The target is a DUF1840 domain-containing protein.

Target sequence: MLYKFKSKAAADLIMLEPQGRQILEIIGKTPGSNGIVTAAQIPGAISALEAAVAASEAQPPAQEGKEAEDEDDQGNRAESVKLRQRAAPFIDMLRKSAAEQADVVWGV

Starting nanobody (VHH), numbered sequentially along the chain: EVQLVESGGGLVQPGRSLTLSCAASGFISSLNLVGWYRQAPGKQRELVAAIQFDDTEYADSVKGRFTISRDNAKNSIYLQMNSLRPEDTALYYCAAWLSYDNEWYWGQGTQVTVSS

A model of the two together, with the target as the first chain:
Amino acid sequence: MLYKFKSKAAADLIMLEPQGRQILEIIGKTPGSNGIVTAAQIPGAISALEAAVAASEAQPPAQEGKEAEDEDDQGNRAESVKLRQRAAPFIDMLRKSAAEQADVVWGV
Amino acid sequence: EVQLVESGGGLVQPGRSLTLSCAASGFISSLNLVGWYRQAPGKQRELVAAIQFDDTEYADSVKGRFTISRDNAKNSIYLQMNSLRPEDTALYYCAAWLSYDNEWYWGQGTQVTVSS
Repeated sequence: MLYKFKSKAAADLIMLEPQGRQILEIIGKTPGSNGIVTAAQIPGAISALEAAVAASEAQPPAQEGKEAEDEDDQGNRAESVKLRQRAAPFIDMLRKSAAEQADVVWGV
Repeated sequence: EVQLVESGGGLVQPGRSLTLSCAASGFISSLNLVGWYRQAPGKQRELVAAIQFDDTEYADSVKGRFTISRDNAKNSIYLQMNSLRPEDTALYYCAAWLSYDNEWYWGQGTQVTVSS
């Protein structure tokens, strides 16, 4: 139910499994029980996360006409705000790791 | 670091509801994961529900019956337990992962017993 991301350059980061999968998919990694973002891959991973956050925030709020009770997956607005919240600490870990040429790992 | 104190456990009949509370002695930011674990006699401790930011996750055995919530103004975390079953009988622990400390913090546990 949880991901634990580790780097020698930063404190461990624990995320709920669905949100961790979202982050990994954005950076082009297969969500799984273990894996690595190498120091060489970090600049691309940061760029992908920043682009995904920017794209999510550029969409208009889906709740403008919220008369429907089906919730339409709880609205795009809630998802865009949550993506920024989720991505920020992971980007922070990636930046610290890049500064020390450290990898980011999980499942180990 | 933080101290966590659970309350609200007790003996209840099957089908009834109970609300567990967890008071935290220090600031827990929304980045930190907080949750409820339980341990039944002879079983391993298992995660029941967790919240991080506004995201929640539940064990399959409690989905639809239990709801985790947090009140940042009161520095408290709650577990609403509905439609209780005998198999929900366990010692329930509040737990928090504090990223700055790189450590889990645990409460003392509160007993929930579901029995006719």

Every structure, gain, loss and tie described here is a computational estimate, not a measurement.

## Trial 1: Asn102Phe

Asn102, in the binder's CDR3, rests against target Asp12. Computationally, the binder carrying Asn102Phe binds far less favorably than the starting design, which remains the baseline. No reliable complex emerges, so the cause is uncertain, but a large nonpolar ring may be a poor neighbor for a carboxylate.

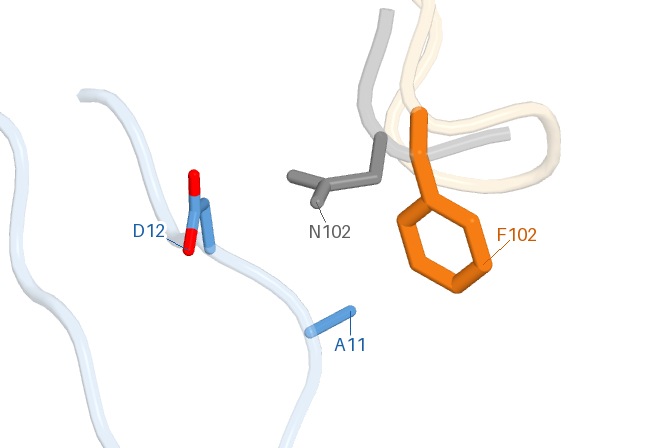
Asn102Phe near target Ala11 and Asp12, with the old side chain gray, the new one orange and target residues blue. Throughout, dashed lines are the polar contacts of just the one model drawn; the discussion ignores those that don't recur across predictions.

## Trial 2: Asp55Phe

Asp55 in CDR2 touches target Gln19 and forms salt bridges with Lys82 and Arg86. Against the baseline, Asp55Phe ranks lower for predicted binding and is dropped. Its placement on the target is uncertain, but phenylalanine cannot form salt bridges, which plausibly explains the loss.

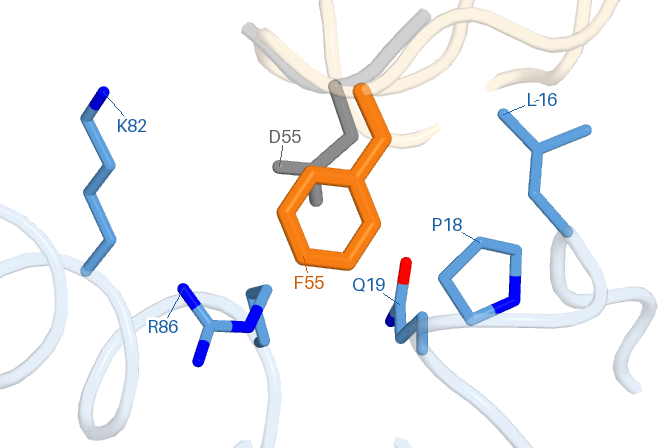
Asp55Phe with target Gln19, Lys82 and Arg86.

## Trial 3: Ser99Arg

Ser99 in CDR3 only grazes target Ala11 and Asp12. With Ser99Arg, engagement is predicted to improve, and this variant becomes the baseline. Arginine hydrogen-bonds to the backbone of target Asp12 and lies against Leu13, apparently reaching a surface that serine is too short to use.

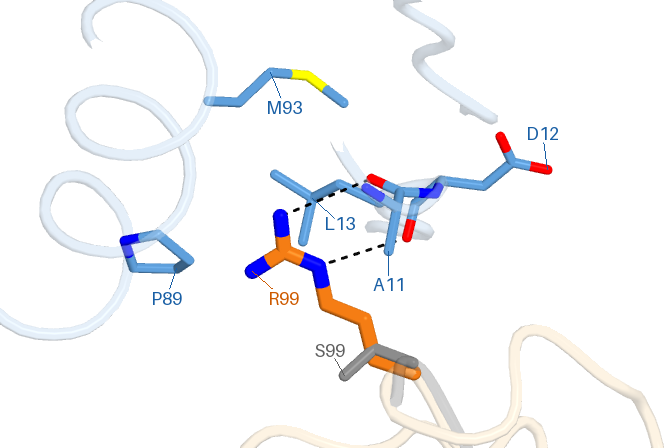
Ser99Arg with target Ala11, Asp12 and Leu13.

## Trial 4: Leu33Trp

Leu33 in CDR1 makes nonpolar contact with target Leu2 and Leu16. Leu33Trp is computed to be highly unfavorable for binding, so leucine stays. The variant has no dependable bound structure. Tryptophan is also hydrophobic, but its double ring is probably too bulky here.

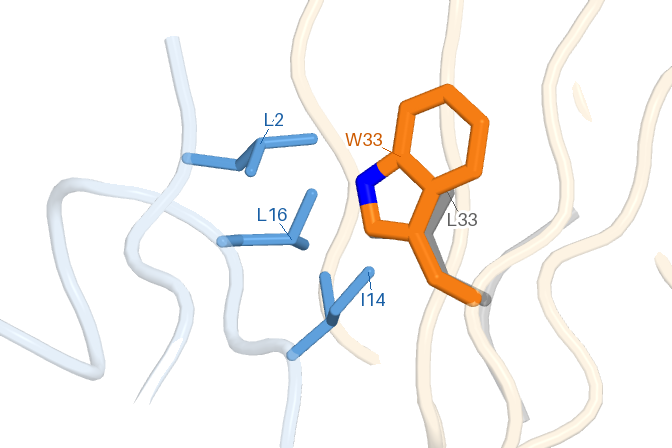
Leu33Trp with target Leu2, Ile14 and Leu16.

## Trial 5: Glu57Asp

Glu57 in CDR2 touches target Leu16 and Pro18, close to the like charge of Glu17. In the model, the Glu57Asp variant engages the target more strongly than the baseline and replaces it. Aspartate contacts target Met1 and Pro18. The shorter side chain may fit more easily, but it remains near Glu17, so relief of repulsion cannot be assumed.

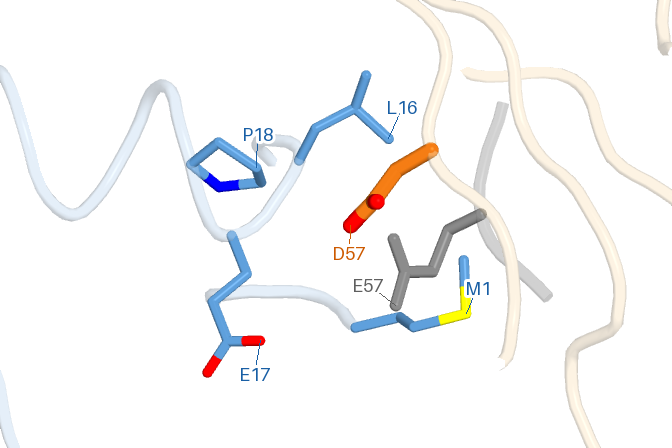
Glu57Asp with target Met1, Leu16, Glu17 and Pro18.

## Trial 6: Arg99Gln

In the current baseline, binder Arg99 lies against target Leu13. The binder carrying Arg99Gln is predicted to bind comparably, and arginine is retained. Glutamine keeps that contact and hydrogen-bonds to the backbone of target Asp12, suggesting that a positive charge is not required.

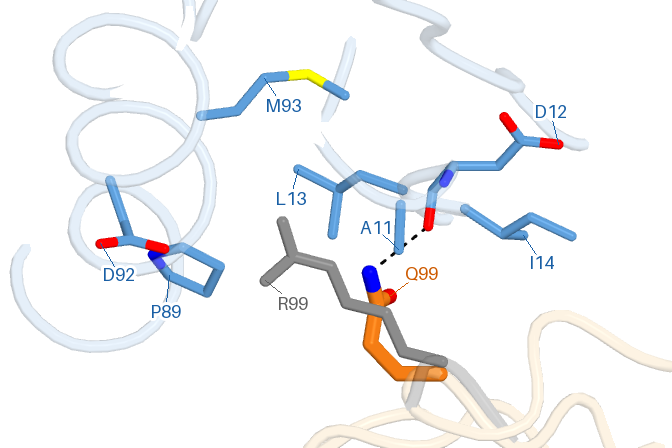
Arg99Gln with target Ala11, Asp12 and Leu13.

## Trial 7: Leu33Tyr

Leu33Tyr places a phenol ring where the binder's leucine meets target Leu2 and Leu16. The variant ranks below the baseline for predicted binding and is set aside. Tyrosine keeps both contacts and adds target Ile14, but framework Leu47 loses target Met1 and Leu2, and binder Asp57 also loses Met1. The ring seems to fit only at its neighbors' expense.

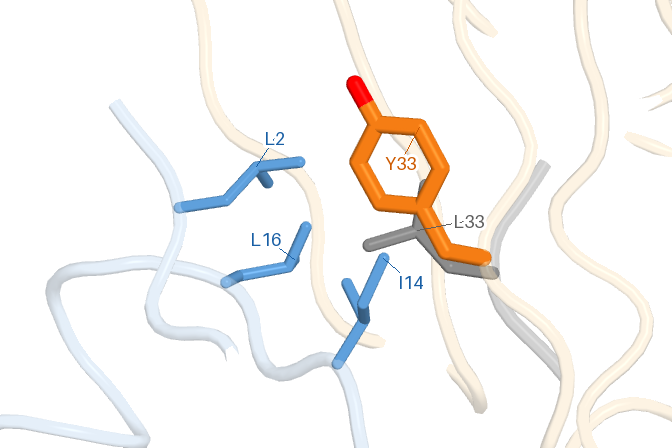
Leu33Tyr with target Leu2, Ile14 and Leu16.

## Trial 8: Asp55Ser

Binder Asp55 now touches target Gln19 and pairs with Arg86. If the binder takes on Asp55Ser, engagement is expected to suffer, so aspartate stays. Serine hydrogen-bonds to Gln19 but gives up the salt bridge. Elsewhere, binder Phe53 gains contact with target Arg86, and binder Arg99 forms a salt bridge with target Asp92. These gains apparently fail to compensate, and both replacements of Asp55 point to the value of its charge.

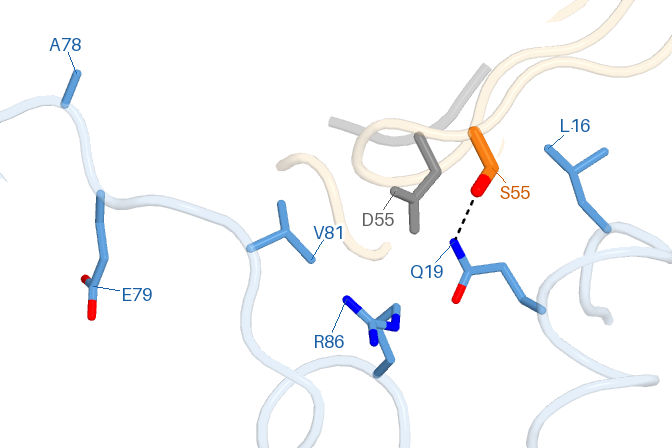
Asp55Ser with target Leu16, Gln19 and Arg86.

## Trial 9: Arg99Val

Arg99Val puts a short, branched side chain where the binder contacts target Leu13. The substitution is predicted to be unfavorable for binding and is not kept. Valine loses Leu13 and only brushes target Ala11, although binder Asn102 gains contact with Ala11 and a hydrogen bond to the target's Asp12 backbone. Like serine, valine probably lacks reach.

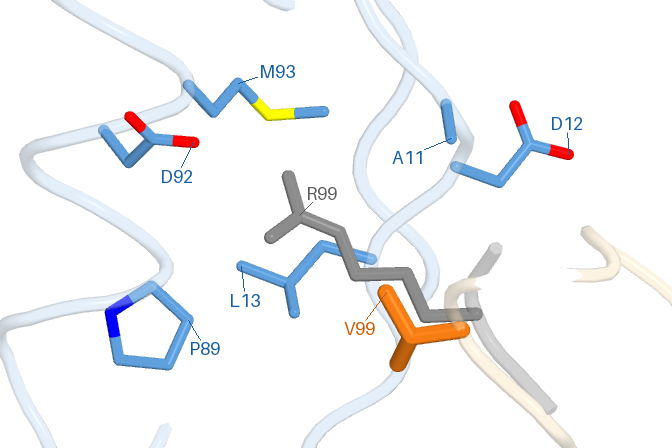
Arg99Val with target Ala11, Asp12 and Leu13.

## Trial 10: Leu33Val

Leu33Val shortens the binder side chain facing target Leu2 and Leu16. The variant is modelled to engage the target more strongly and becomes the baseline. Valine contacts target Ile14 and Leu16, while binder Arg99 gains a hydrogen bond to the backbone of target Ala11. A compact side chain branched at its beta carbon may let the surfaces settle together better than leucine or a ring allows.

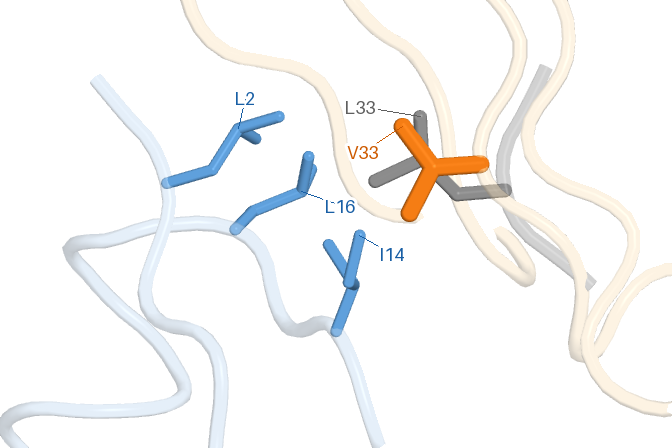
Leu33Val with target Leu2, Ile14 and Leu16.

## Trial 11: Asp57Ile

Binder Asp57 touches target Pro18 and sits near Glu17. Computationally, the binder carrying Asp57Ile binds about as well as the baseline, which is unchanged. Isoleucine removes the like-charge pairing and contacts target Met1, Leu16 and Pro18. The contacts do not explain why this brings no gain.

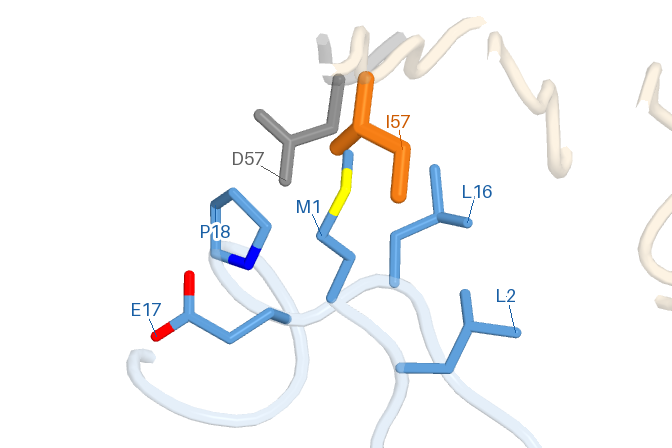
Asp57Ile with target Met1, Leu16, Glu17 and Pro18.

## Trial 12: Phe53Thr

Phe53 in CDR2 rests on Gln85 in a target helix. Benchmarked against the baseline, Phe53Thr ranks lower for predicted binding and is dropped. Threonine hardly reaches Gln85. The binder also loses the contacts of Leu31 with target Pro89 and Val33 with target Leu16, along with Arg99's hydrogen bond to target Ala11. The ring may therefore help seat the neighboring loops.

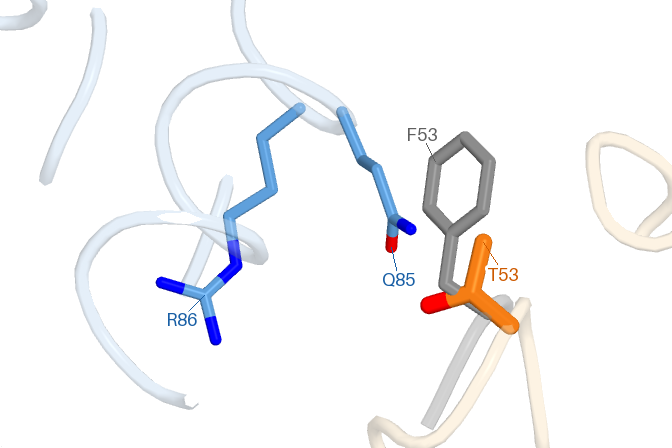
Phe53Thr with target Gln85 and Arg86.

## Trial 13: Arg99Lys

Binder Arg99 now hydrogen-bonds to the target backbone at Ala11 and Asp12 and touches Leu13. With Arg99Lys, engagement is expected to be preserved, and the baseline keeps arginine. Lysine makes only glancing contact with these residues, so the hydrogen bonds appear dispensable. Arginine, glutamine and lysine are all long, flexible and polar, though the contacts alone do not explain this tie.

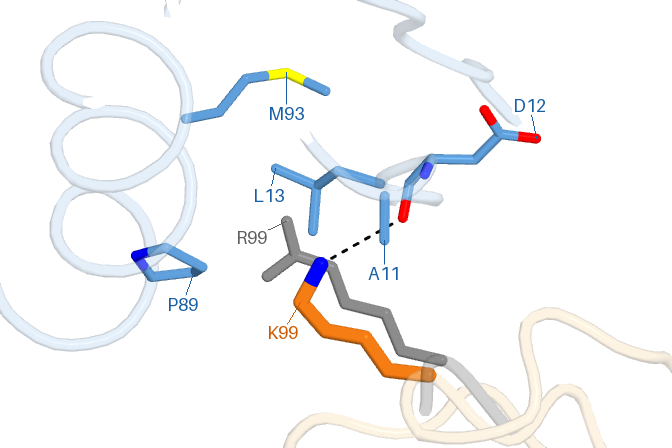
Arg99Lys with target Ala11, Asp12 and Leu13.

## Trial 14: Gln52Ile

Gln52 in CDR2 hydrogen-bonds to the backbone of a target strand at Ile14 and Leu16, and also lies against Leu16. Gln52Ile is predicted to be very unfavorable for binding and is discarded. No trustworthy binding arrangement is found. Isoleucine's side chain cannot form hydrogen bonds, so it would probably leave those backbone groups without partners.

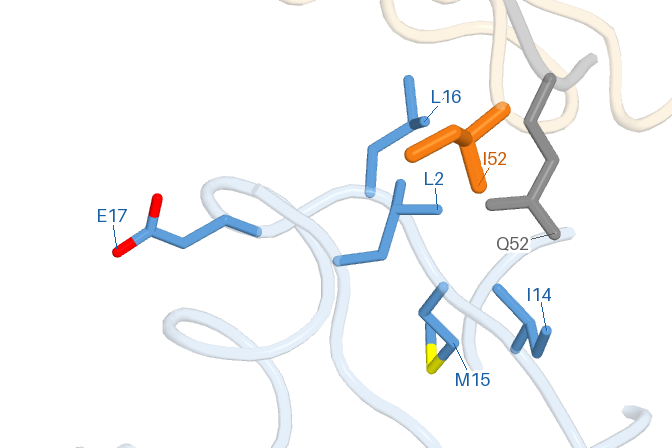
Gln52Ile laid onto the baseline's pose, with target Ile14, Met15 and Leu16.

## Trial 15: Val33Ile

Binder Val33 sits against target Ile14 and Leu16. In the model, the Val33Ile variant engages the target about as strongly as the baseline, so valine stays. Isoleucine keeps both contacts and adds target Met15. Since isoleucine is the same size as leucine, beta branching may matter more than the small difference in volume among these aliphatic residues.

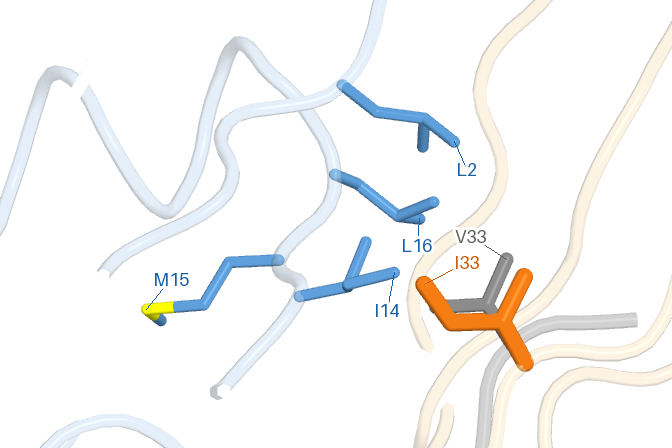
Val33Ile with target Ile14, Met15 and Leu16.

## Trial 16: Gln52Arg

Gln52Arg exchanges the binder amide that bonds to the target's Ile14 and Leu16 backbone for a longer, charged side chain. The variant is computed to bind far less favorably than the baseline and is rejected. It cannot be placed reliably on the target. Arginine donates hydrogen bonds, but may lack the right length or glutamine's ability to accept them as well.

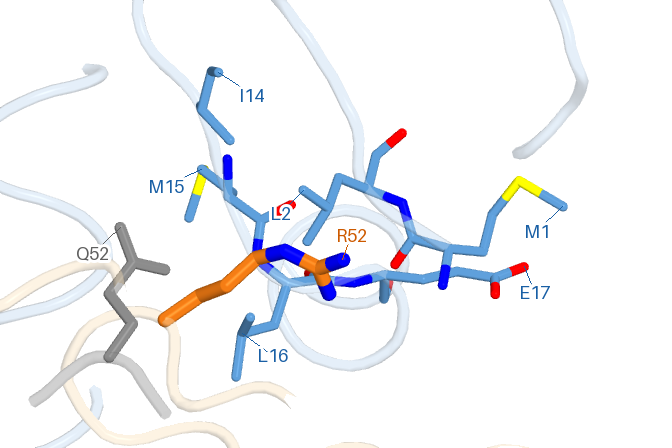
Gln52Arg laid onto the baseline's pose, with target Ile14, Leu16 and Glu17.

## Trial 17: Gln52Val

Gln52Val puts a small hydrophobic group where the binder meets the backbone of target Ile14 and Leu16. The variant ranks far below the baseline for predicted binding, and glutamine stays. The bound structure is unresolved, but a loss with so small a residue suggests that missing hydrogen bonds matter, and not just excess bulk.

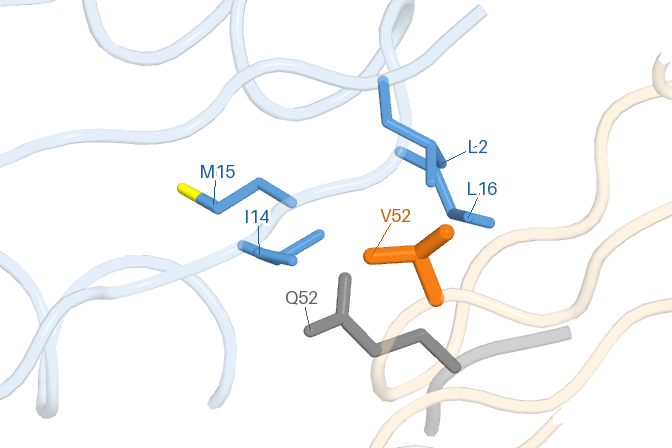
Gln52Val laid onto the baseline's pose, with target Ile14, Met15 and Leu16.

## Trial 18: Gln52Phe

Gln52Phe introduces an aromatic ring where the binder's glutamine touches target Leu16 and bonds to the strand backbone. Engagement is expected to be severely impaired, and the baseline stands. No credible complex is obtained. As with isoleucine and valine, nonpolar surface seems unable to replace the amide.

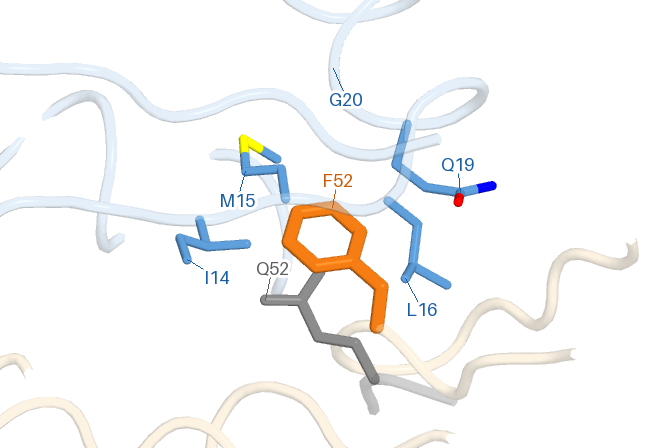
Gln52Phe laid onto the baseline's pose, with target Ile14, Leu16 and Gln19.

## Trial 19: Thr56Val

Thr56 in CDR2 only skims target Leu16. Thr56Val is predicted to be neutral for binding and is not adopted. Valine has a similar shape and makes the same marginal contact, so the hydroxyl probably contributes little.

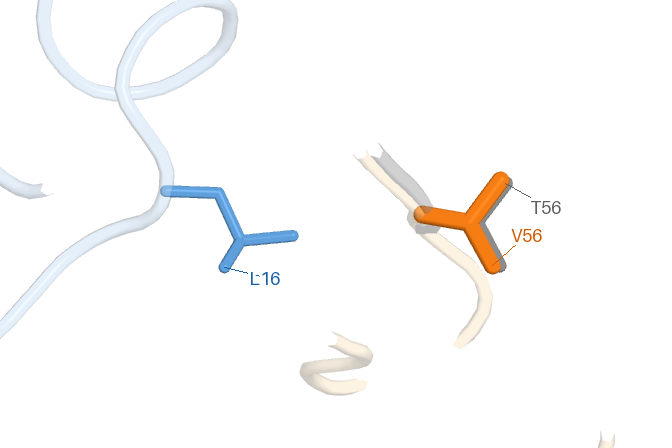
Thr56Val with target Leu16.

## What the predictions favor

The best design carries Leu33Val + Glu57Asp + Ser99Arg. It ranks far above the starting design for predicted binding, and its interface is modelled with confidence.

Final sequence: EVQLVESGGGLVQPGRSLTLSCAASGFISSLNVVGWYRQAPGKQRELVAAIQFDDTDYADSVKGRFTISRDNAKNSIYLQMNSLRPEDTALYYCAAWLRYDNEWYWGQGTQVTVSS

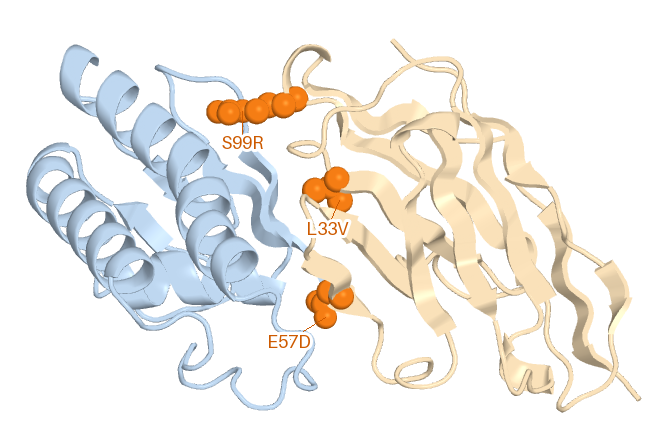
The final complex, with the target pale blue, the binder pale orange and the side chains changed by Leu33Val + Glu57Asp + Ser99Arg as orange spheres.

The predictions favor a binder that meets the target strand around Ile14 and Leu16 with both hydrogen bonds and compact nonpolar packing. That means glutamine at binder position 52 and valine or isoleucine at 33. Toward the target helices, they favor aspartate at 55, opposite Arg86, and phenylalanine at 53, against Gln85.

Binder position 99 does best with a long polar side chain, whether arginine, glutamine or lysine. Position 57 accepts aspartate or isoleucine, with glutamate less favored than aspartate, and position 56 accepts threonine or valine. Binder Leu31, Leu47, Trp97 and Trp104 also contact the target, but their preferences are untested.

The changes to avoid, according to the predictions, are replacing Gln52, placing an aromatic ring at 33 or phenylalanine in place of Asn102, removing the charge at 55, trading the ring at 53 for threonine, and shortening 99 to serine or valine.